Biochemist: The target is a cysteine-rich VLP domain-containing protein from Eubacteriales, possibly just one domain of it.

Target sequence: MTKPICKRCLLRELDGTYFQSIYEYIQNLPEELKADPETYAARLAKCRACDHLVNGMCELCGCFVEVRAAKKKQRCAQSAEIW

Starting minibinder: SSEEERRALILLMAEVGMMAVRRYFSNPDISIEDVLELARRLLREIARELEKYMSPENAEDAESNHFDIVVFIIRQRQ

A model of the two together, with the target as the first chain:
Amino acid sequence: MTKPICKRCLLRELDGTYFQSIYEYIQNLPEELKADPETYAARLAKCRACDHLVNGMCELCGCFVEVRAAKKKQRCAQSAEIW
Amino acid sequence: SSEEERRALILLMAEVGMMAVRRYFSNPDISIEDVLELARRLLREIARELEKYMSPENAEDAESNHFDIVVFIIRQRQ
């Protein structure tokens, strides 16, 4: 059985209890570790438009982009200049 | 190909996390500490293989990001 591939999907667009639990994990990150909301939104907009986003994960670094983008000290794996 | 290997390793990280969570909740007698230790060790080995394709910093971030998800999910039932 071949699993569907969804380019440029975020977690919300994926089926599965695990993916929904990741959304809850993000919502419960300590504030001192979170990117501020404007930074987070800007990072996600870039990841959603990126050709490397597959099934909620960046194929360059292996992170769920919603998780990586939410962490203030992490940067885009392709280039820190992108975010 | 090297792109296929990288993609397989990245997917394997997510699969390790999903399997760790499923195995813990399928058998609640399993030690939380043992499940988390095994998940951490497996993720670390995959991250070491990923260093062929990405910086050590990026591989470490992938390892910790996947592990932190597993810890959150399992401990939430505490």
């Amino acid at each position: 059985m071949t699993k569907p591939i969804c380019k440029r999907c975020l977690l919300r667009e994926l089926d599965g209890t695990y993916f929904q639990s990741i959304y809850e994990y993000i919502q419960n990150l300590p504030e001192e570790l979170k990117a501020d909301p404007e930074t987070y939104a800007a990072r996600l907009a870039k990841c959603r438009a990126c050709d490397h986003l597959v099934n909620g994960m960046c194929e360059l670094c292996g992170c769920f982009v919603e998780v990586r983008a939410a962490k203030k000290k992490q940067r885009c794996a392709q280039s820190a200049e992108i975010w | 190909s090297s792109e296929e290997e990288r993609r397989a390793l990245i997917l394997l990280m997510a699969e390790v996390g999903m399997m760790a969570v499923r195995r813990y909740f399928s058998n609640p007698d399993i030690s939380i500490e043992d499940v988390l230790e095994l998940a951490r060790r497996l993720l670390r080995e995959i991250a070491r293989e990923l260093e062929k394709y990405m910086s050590p910093e990026n591989a470490e971030d992938a390892e910790s990001n996947h592990f932190d998800i597993v810890v959150f999910i399992i401990r939430q039932r505490q």

All structures and binding outcomes here are computed predictions, not measurements.

The first candidate is R7F, in the binder's first helix, where arginine forms a salt bridge with target E59. Would it bind more weakly than the starting design, or more strongly?

Structural biologist: Probably neither; they are predicted to be roughly equal, so the start remains our working design. Phenylalanine rests against target V54, and that nonpolar contact may offset the lost salt bridge.

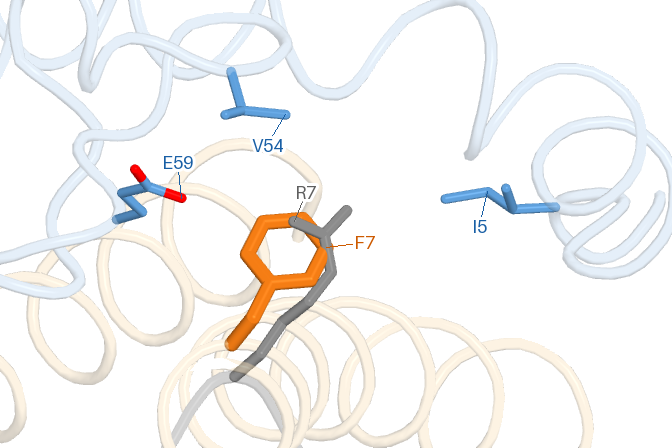
R7F, with the old side chain gray, the new one orange, and target I5, V54 and E59 blue. In every panel, a dashed line is a polar contact in that particular model; the text follows the consensus of the predictions, so the two can differ.

Biochemist: F72, in helix 3, lies against target E24, Y25 and N28. If F72N were built, would it beat the working design?

Structural biologist: Probably not; it is predicted to fall far short. Asparagine keeps only target Y25, and seems too small and polar to replace the ring's broad surface.

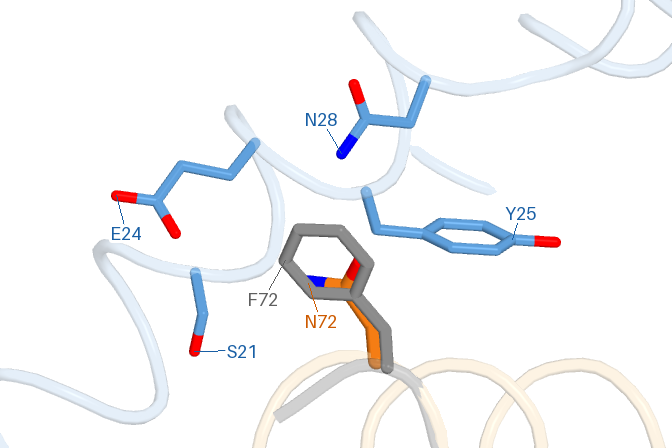
F72N beside target S21, E24, Y25 and N28, with the old binder laid onto the new pose.

Biochemist: A62, also in helix 3, just grazes target C61 and C63. What does A62E do to affinity?

Structural biologist: It lowers predicted affinity sharply. Glutamate meets target C61, G62 and C63 and hydrogen-bonds to the C63 backbone, but fitting a larger, charged group against this loop probably costs more than those contacts return.

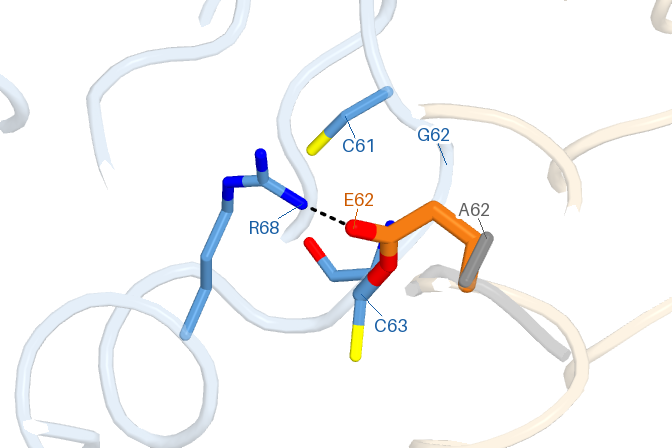
A62E with target C61, G62, C63 and R68.

Biochemist: I73 in helix 3 touches target Y18 and S21. Is binding lower or higher after I73P?

Structural biologist: Much lower, by prediction. No reliable bound arrangement emerges, so the new contacts are unknown. Proline lacks the backbone hydrogen a helix needs and may distort this stretch.

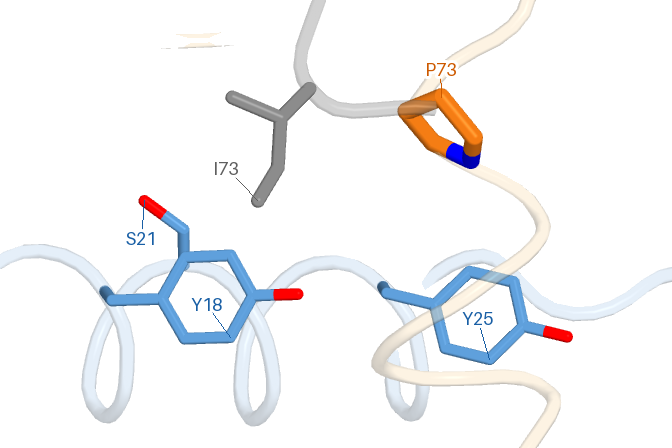
I73P laid onto the earlier design's pose, near target Y18, S21 and Y25.

Biochemist: A14 in helix 1 sits against target M57. Would you label A14E a gain, a loss or neutral for binding?

Structural biologist: A predicted loss. Glutamate reaches target F64 as well as M57, but these nonpolar neighbours probably offer its charge a poor substitute for water.

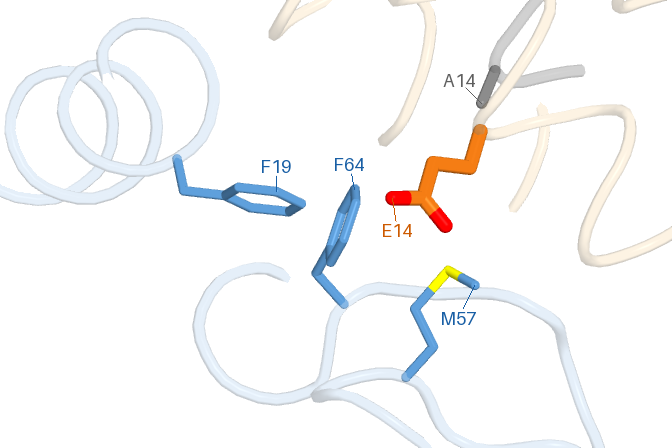
A14E alongside target F19, M57 and F64.

Biochemist: N65 in helix 3 contacts target C63, V67 and K71, and hydrogen-bonds to K71 and Q74. Would N65Q bind more weakly or more strongly?

Structural biologist: More strongly, the prediction says, so this becomes the working design. Glutamine lies against target C63, F64 and V67, exchanging the old hydrogen bonds for one to the F64 backbone. Its extra carbon may provide the reach for a better fit, even though binder N58 and D61 give up some contacts.

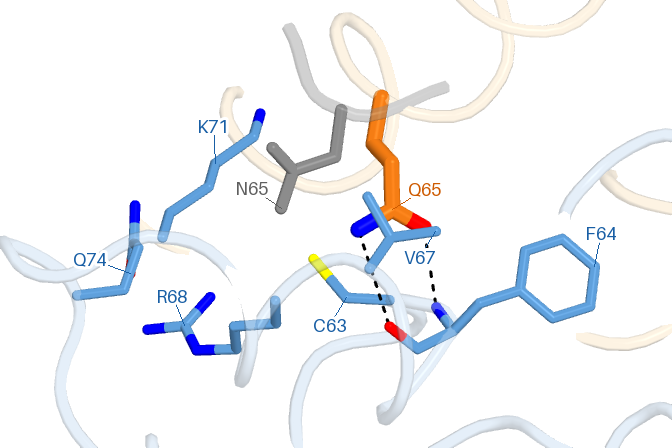
N65Q among target C63, F64, V67, R68, K71 and Q74.

Biochemist: With Q65 in place, L11 in helix 1 touches target I5 and N55. Would an L11D candidate outdo the working design?

Structural biologist: Probably not; it is expected to bind less well. Aspartate only brushes target N55 and M57, which suggests that leucine's larger, nonpolar surface is useful here.

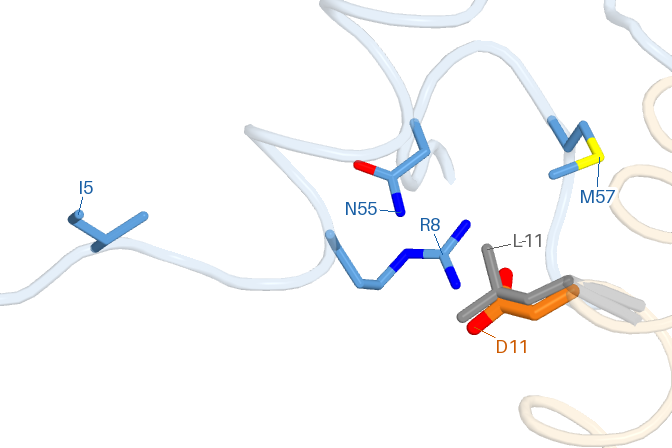
L11D near target I5, R8, N55 and M57.

Biochemist: Its neighbour I10 nestles against target M57, E59 and G62. How does I10R affect affinity?

Structural biologist: Computed affinity drops. Arginine keeps those partners and adds target V54, but forms no salt bridge with E59. A compact hydrophobic side chain probably suits this spot better than an unpaired charge.

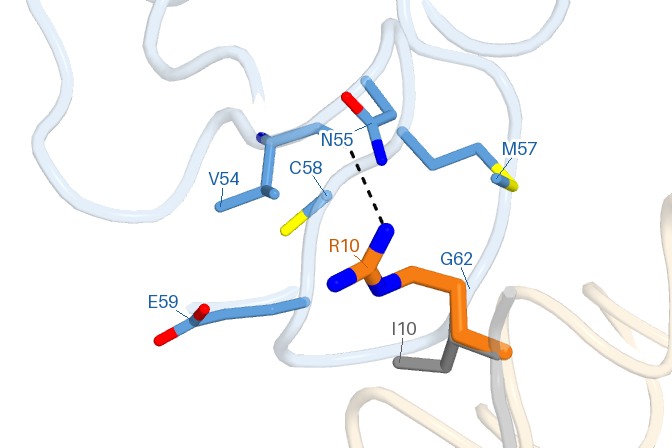
I10R with target V54, M57, E59 and G62.

Biochemist: F72M replaces the ring lying across target E24, Y25 and N28. Does binding end up lower or higher?

Structural biologist: Far lower in the prediction. Methionine touches target S21, E24 and Y25 but misses N28. Hydrophobicity alone seems insufficient; like asparagine, it lacks a flat, rigid face to lay on the target helix.

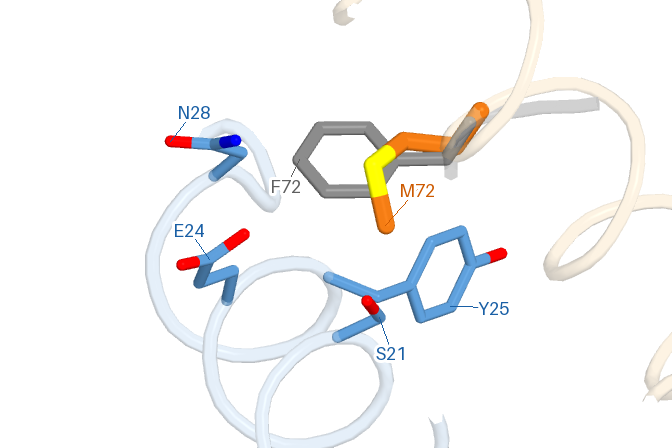
F72M beside target S21, E24, Y25 and N28.

Biochemist: I69 in helix 3 fits among target Y18, I22, Y25 and F64. Is I69W a gain, a loss or neutral?

Structural biologist: A large predicted loss. Tryptophan contacts only target Y18 and S21, while binder V21 and I73 lose touch with that tyrosine. It is probably too bulky for the hydrophobic hollow that isoleucine fills.

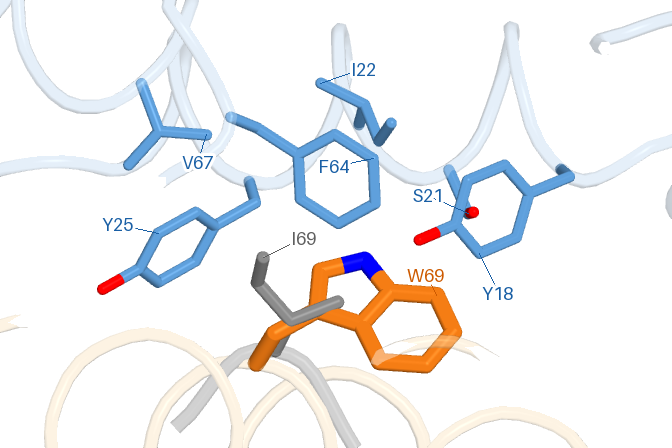
I69W among target Y18, S21, I22, Y25, F64 and V67.

Biochemist: Binder M18, in helix 1, leans on target Y18 and F19. Would M18Q make a weaker binder or a stronger one?

Structural biologist: A stronger one, as modelled, and the mutation joins N65Q in the working design. Glutamine keeps both aromatic partners, and elsewhere binder R77 gains a salt bridge to target E24. An amide might suit a partly exposed position, but the local contacts don't explain the gain.

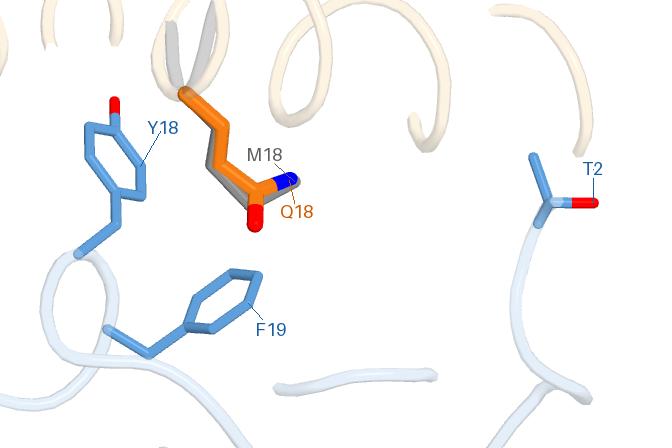
M18Q with target T2, Y18 and F19.

Biochemist: L42 in helix 2 has no consistent contact with the target. Assuming L42E were made, would it beat the working design?

Structural biologist: Probably not; its predicted binding is weaker. Glutamate makes no lasting target contact either, so the effect is presumably indirect. It may disturb the binder's own packing, and binder R7 now sits near the like charge of target K7.

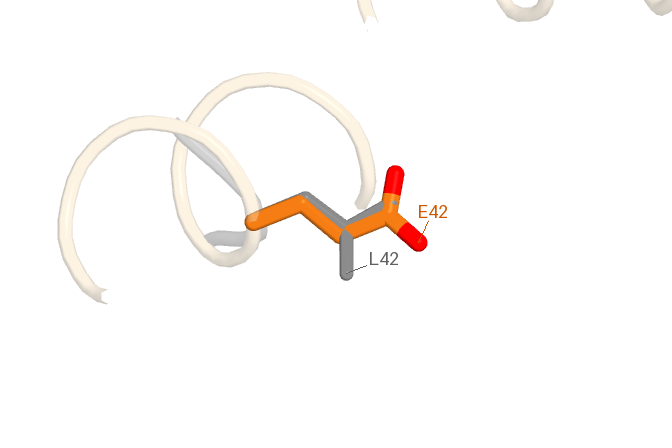
L42E, with no target residue close enough to be drawn.

Biochemist: E3, early in helix 1, also lacks a regular partner on the target. What does E3R do to affinity?

Structural biologist: It lowers the predicted affinity. Arginine forms a salt bridge with target E59, while the bridge from binder R77 to target E24 disappears. Since binder R7 already pairs with target E59, the exchange may be a poor one.

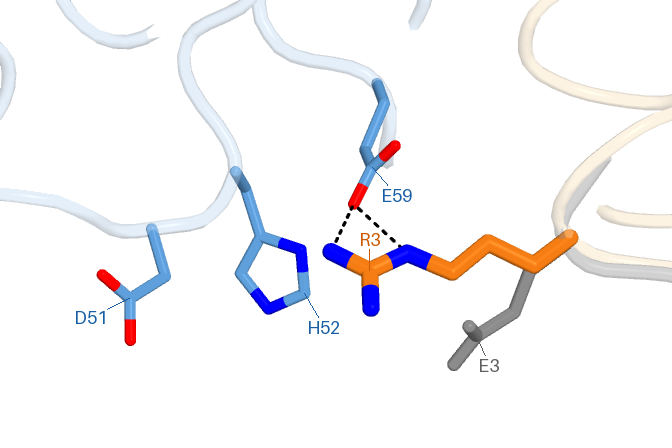
E3R near target D51, H52 and E59.

Biochemist: Binder A62 now rests on target G62. Is binding lower or higher with A62L?

Structural biologist: It is expected to be much lower. Leucine contacts target G62 and C63, but the binder shifts, and helix 1 loses contacts with target E59 and N55. Together with A62E, this suggests there is room for only a small side chain.

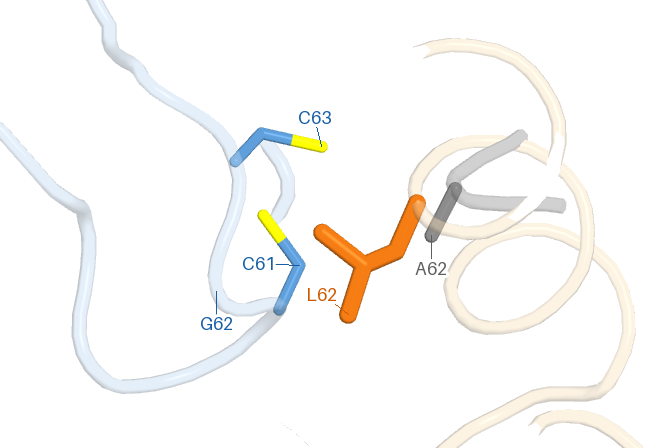
A62L alongside target C61, G62 and C63.

Biochemist: F72I puts a branched side chain where the ring meets target E24, Y25 and N28. Gain, loss or neutral?

Structural biologist: A large loss in computed binding. Isoleucine touches only target Y25, and binder I69 loses its own contact with that tyrosine. The ring may therefore support neighbouring packing as well as covering more surface.

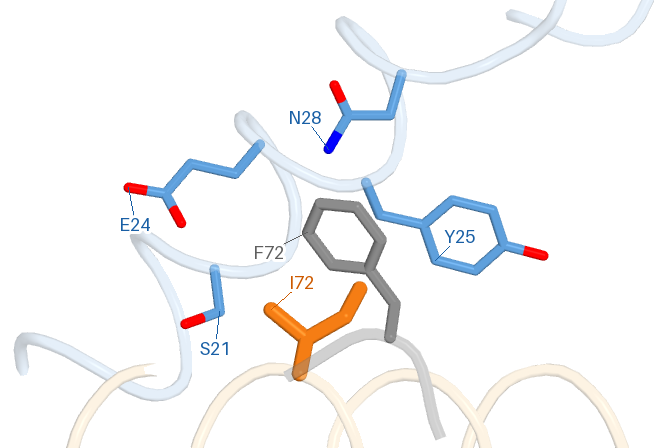
F72I beside target S21, E24, Y25 and N28.

Biochemist: Binder R7 now lies along target I5 and V54 while pairing with E59. Would R7Y bind more weakly or more strongly?

Structural biologist: More weakly, by prediction. Tyrosine keeps those partners, but a hydrogen bond replaces the salt bridge, and binder A14 loses target M57. Lost charge alone is an unlikely explanation, since R7F is neutral in the starting design; the hydroxyl or the changed background may matter.

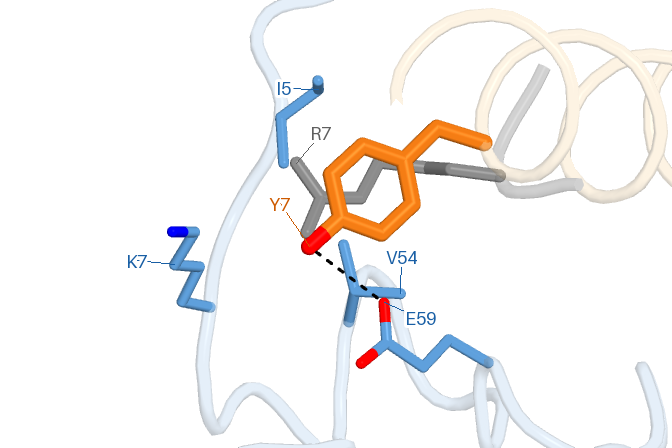
R7Y with target I5, K7, V54 and E59.

Biochemist: What about F72N with Q18 and Q65 present? The original ring still spans target E24, Y25 and N28. Would this candidate beat the working design?

Structural biologist: Probably not; predicted binding is again far weaker. Asparagine retains only target Y25, and a new hydrogen bond from binder D68 to that tyrosine apparently cannot make up for the missing ring.

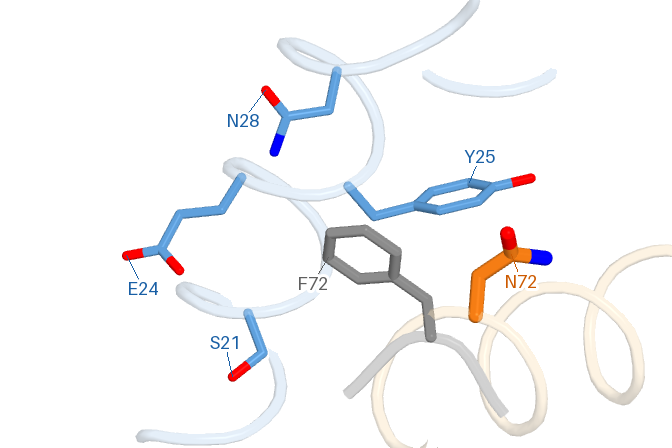
F72N near target S21, E24, Y25 and N28.

Biochemist: Which design is best overall?

Structural biologist: The one carrying N65Q and M18Q. It is predicted to bind far better than the start, with a confidently modelled interface.

Final sequence: SSEEERRALILLMAEVGQMAVRRYFSNPDISIEDVLELARRLLREIARELEKYMSPENAEDAESQHFDIVVFIIRQRQ

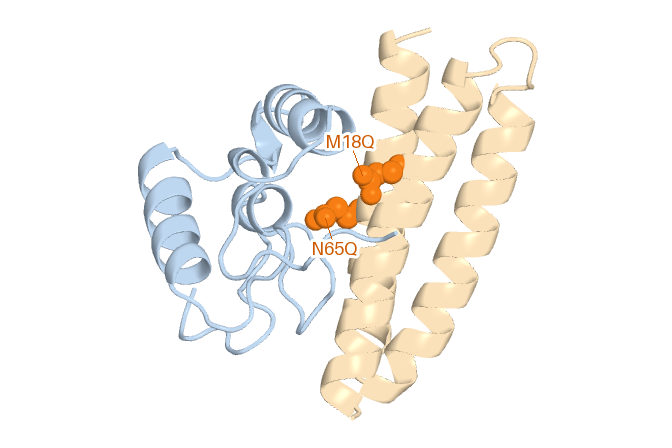
The whole final complex, with the target pale blue, the binder pale orange, and the M18Q and N65Q side chains as orange spheres.

Biochemist: So what does this target want from a binder?

Structural biologist: The predictions favor closely fitted side chains on helices 1 and 3. Helix 3 does best with the aromatic F72 across target E24, Y25 and N28, and the medium-sized hydrophobic I69 and I73 around target Y18. It also pairs a small A62 with Q65 and H66, which hydrogen-bond to the target backbone at F64 and G62, respectively.

On helix 1, they favor nonpolar I10, L11 and A14 against the target loop around N55 and M57, and glutamine at 18. Salt bridges link binder R7, D61 and R77 to target E59, R68 and E24, though position 7 tolerates phenylalanine in the starting design.

They argue against charges on the nonpolar patch or at binder L42, arginine at 3, extra bulk at 62 or 69, proline at 73 and losing the ring at 72. Added contacts seem to help only when the side chain's size and chemistry suit the site.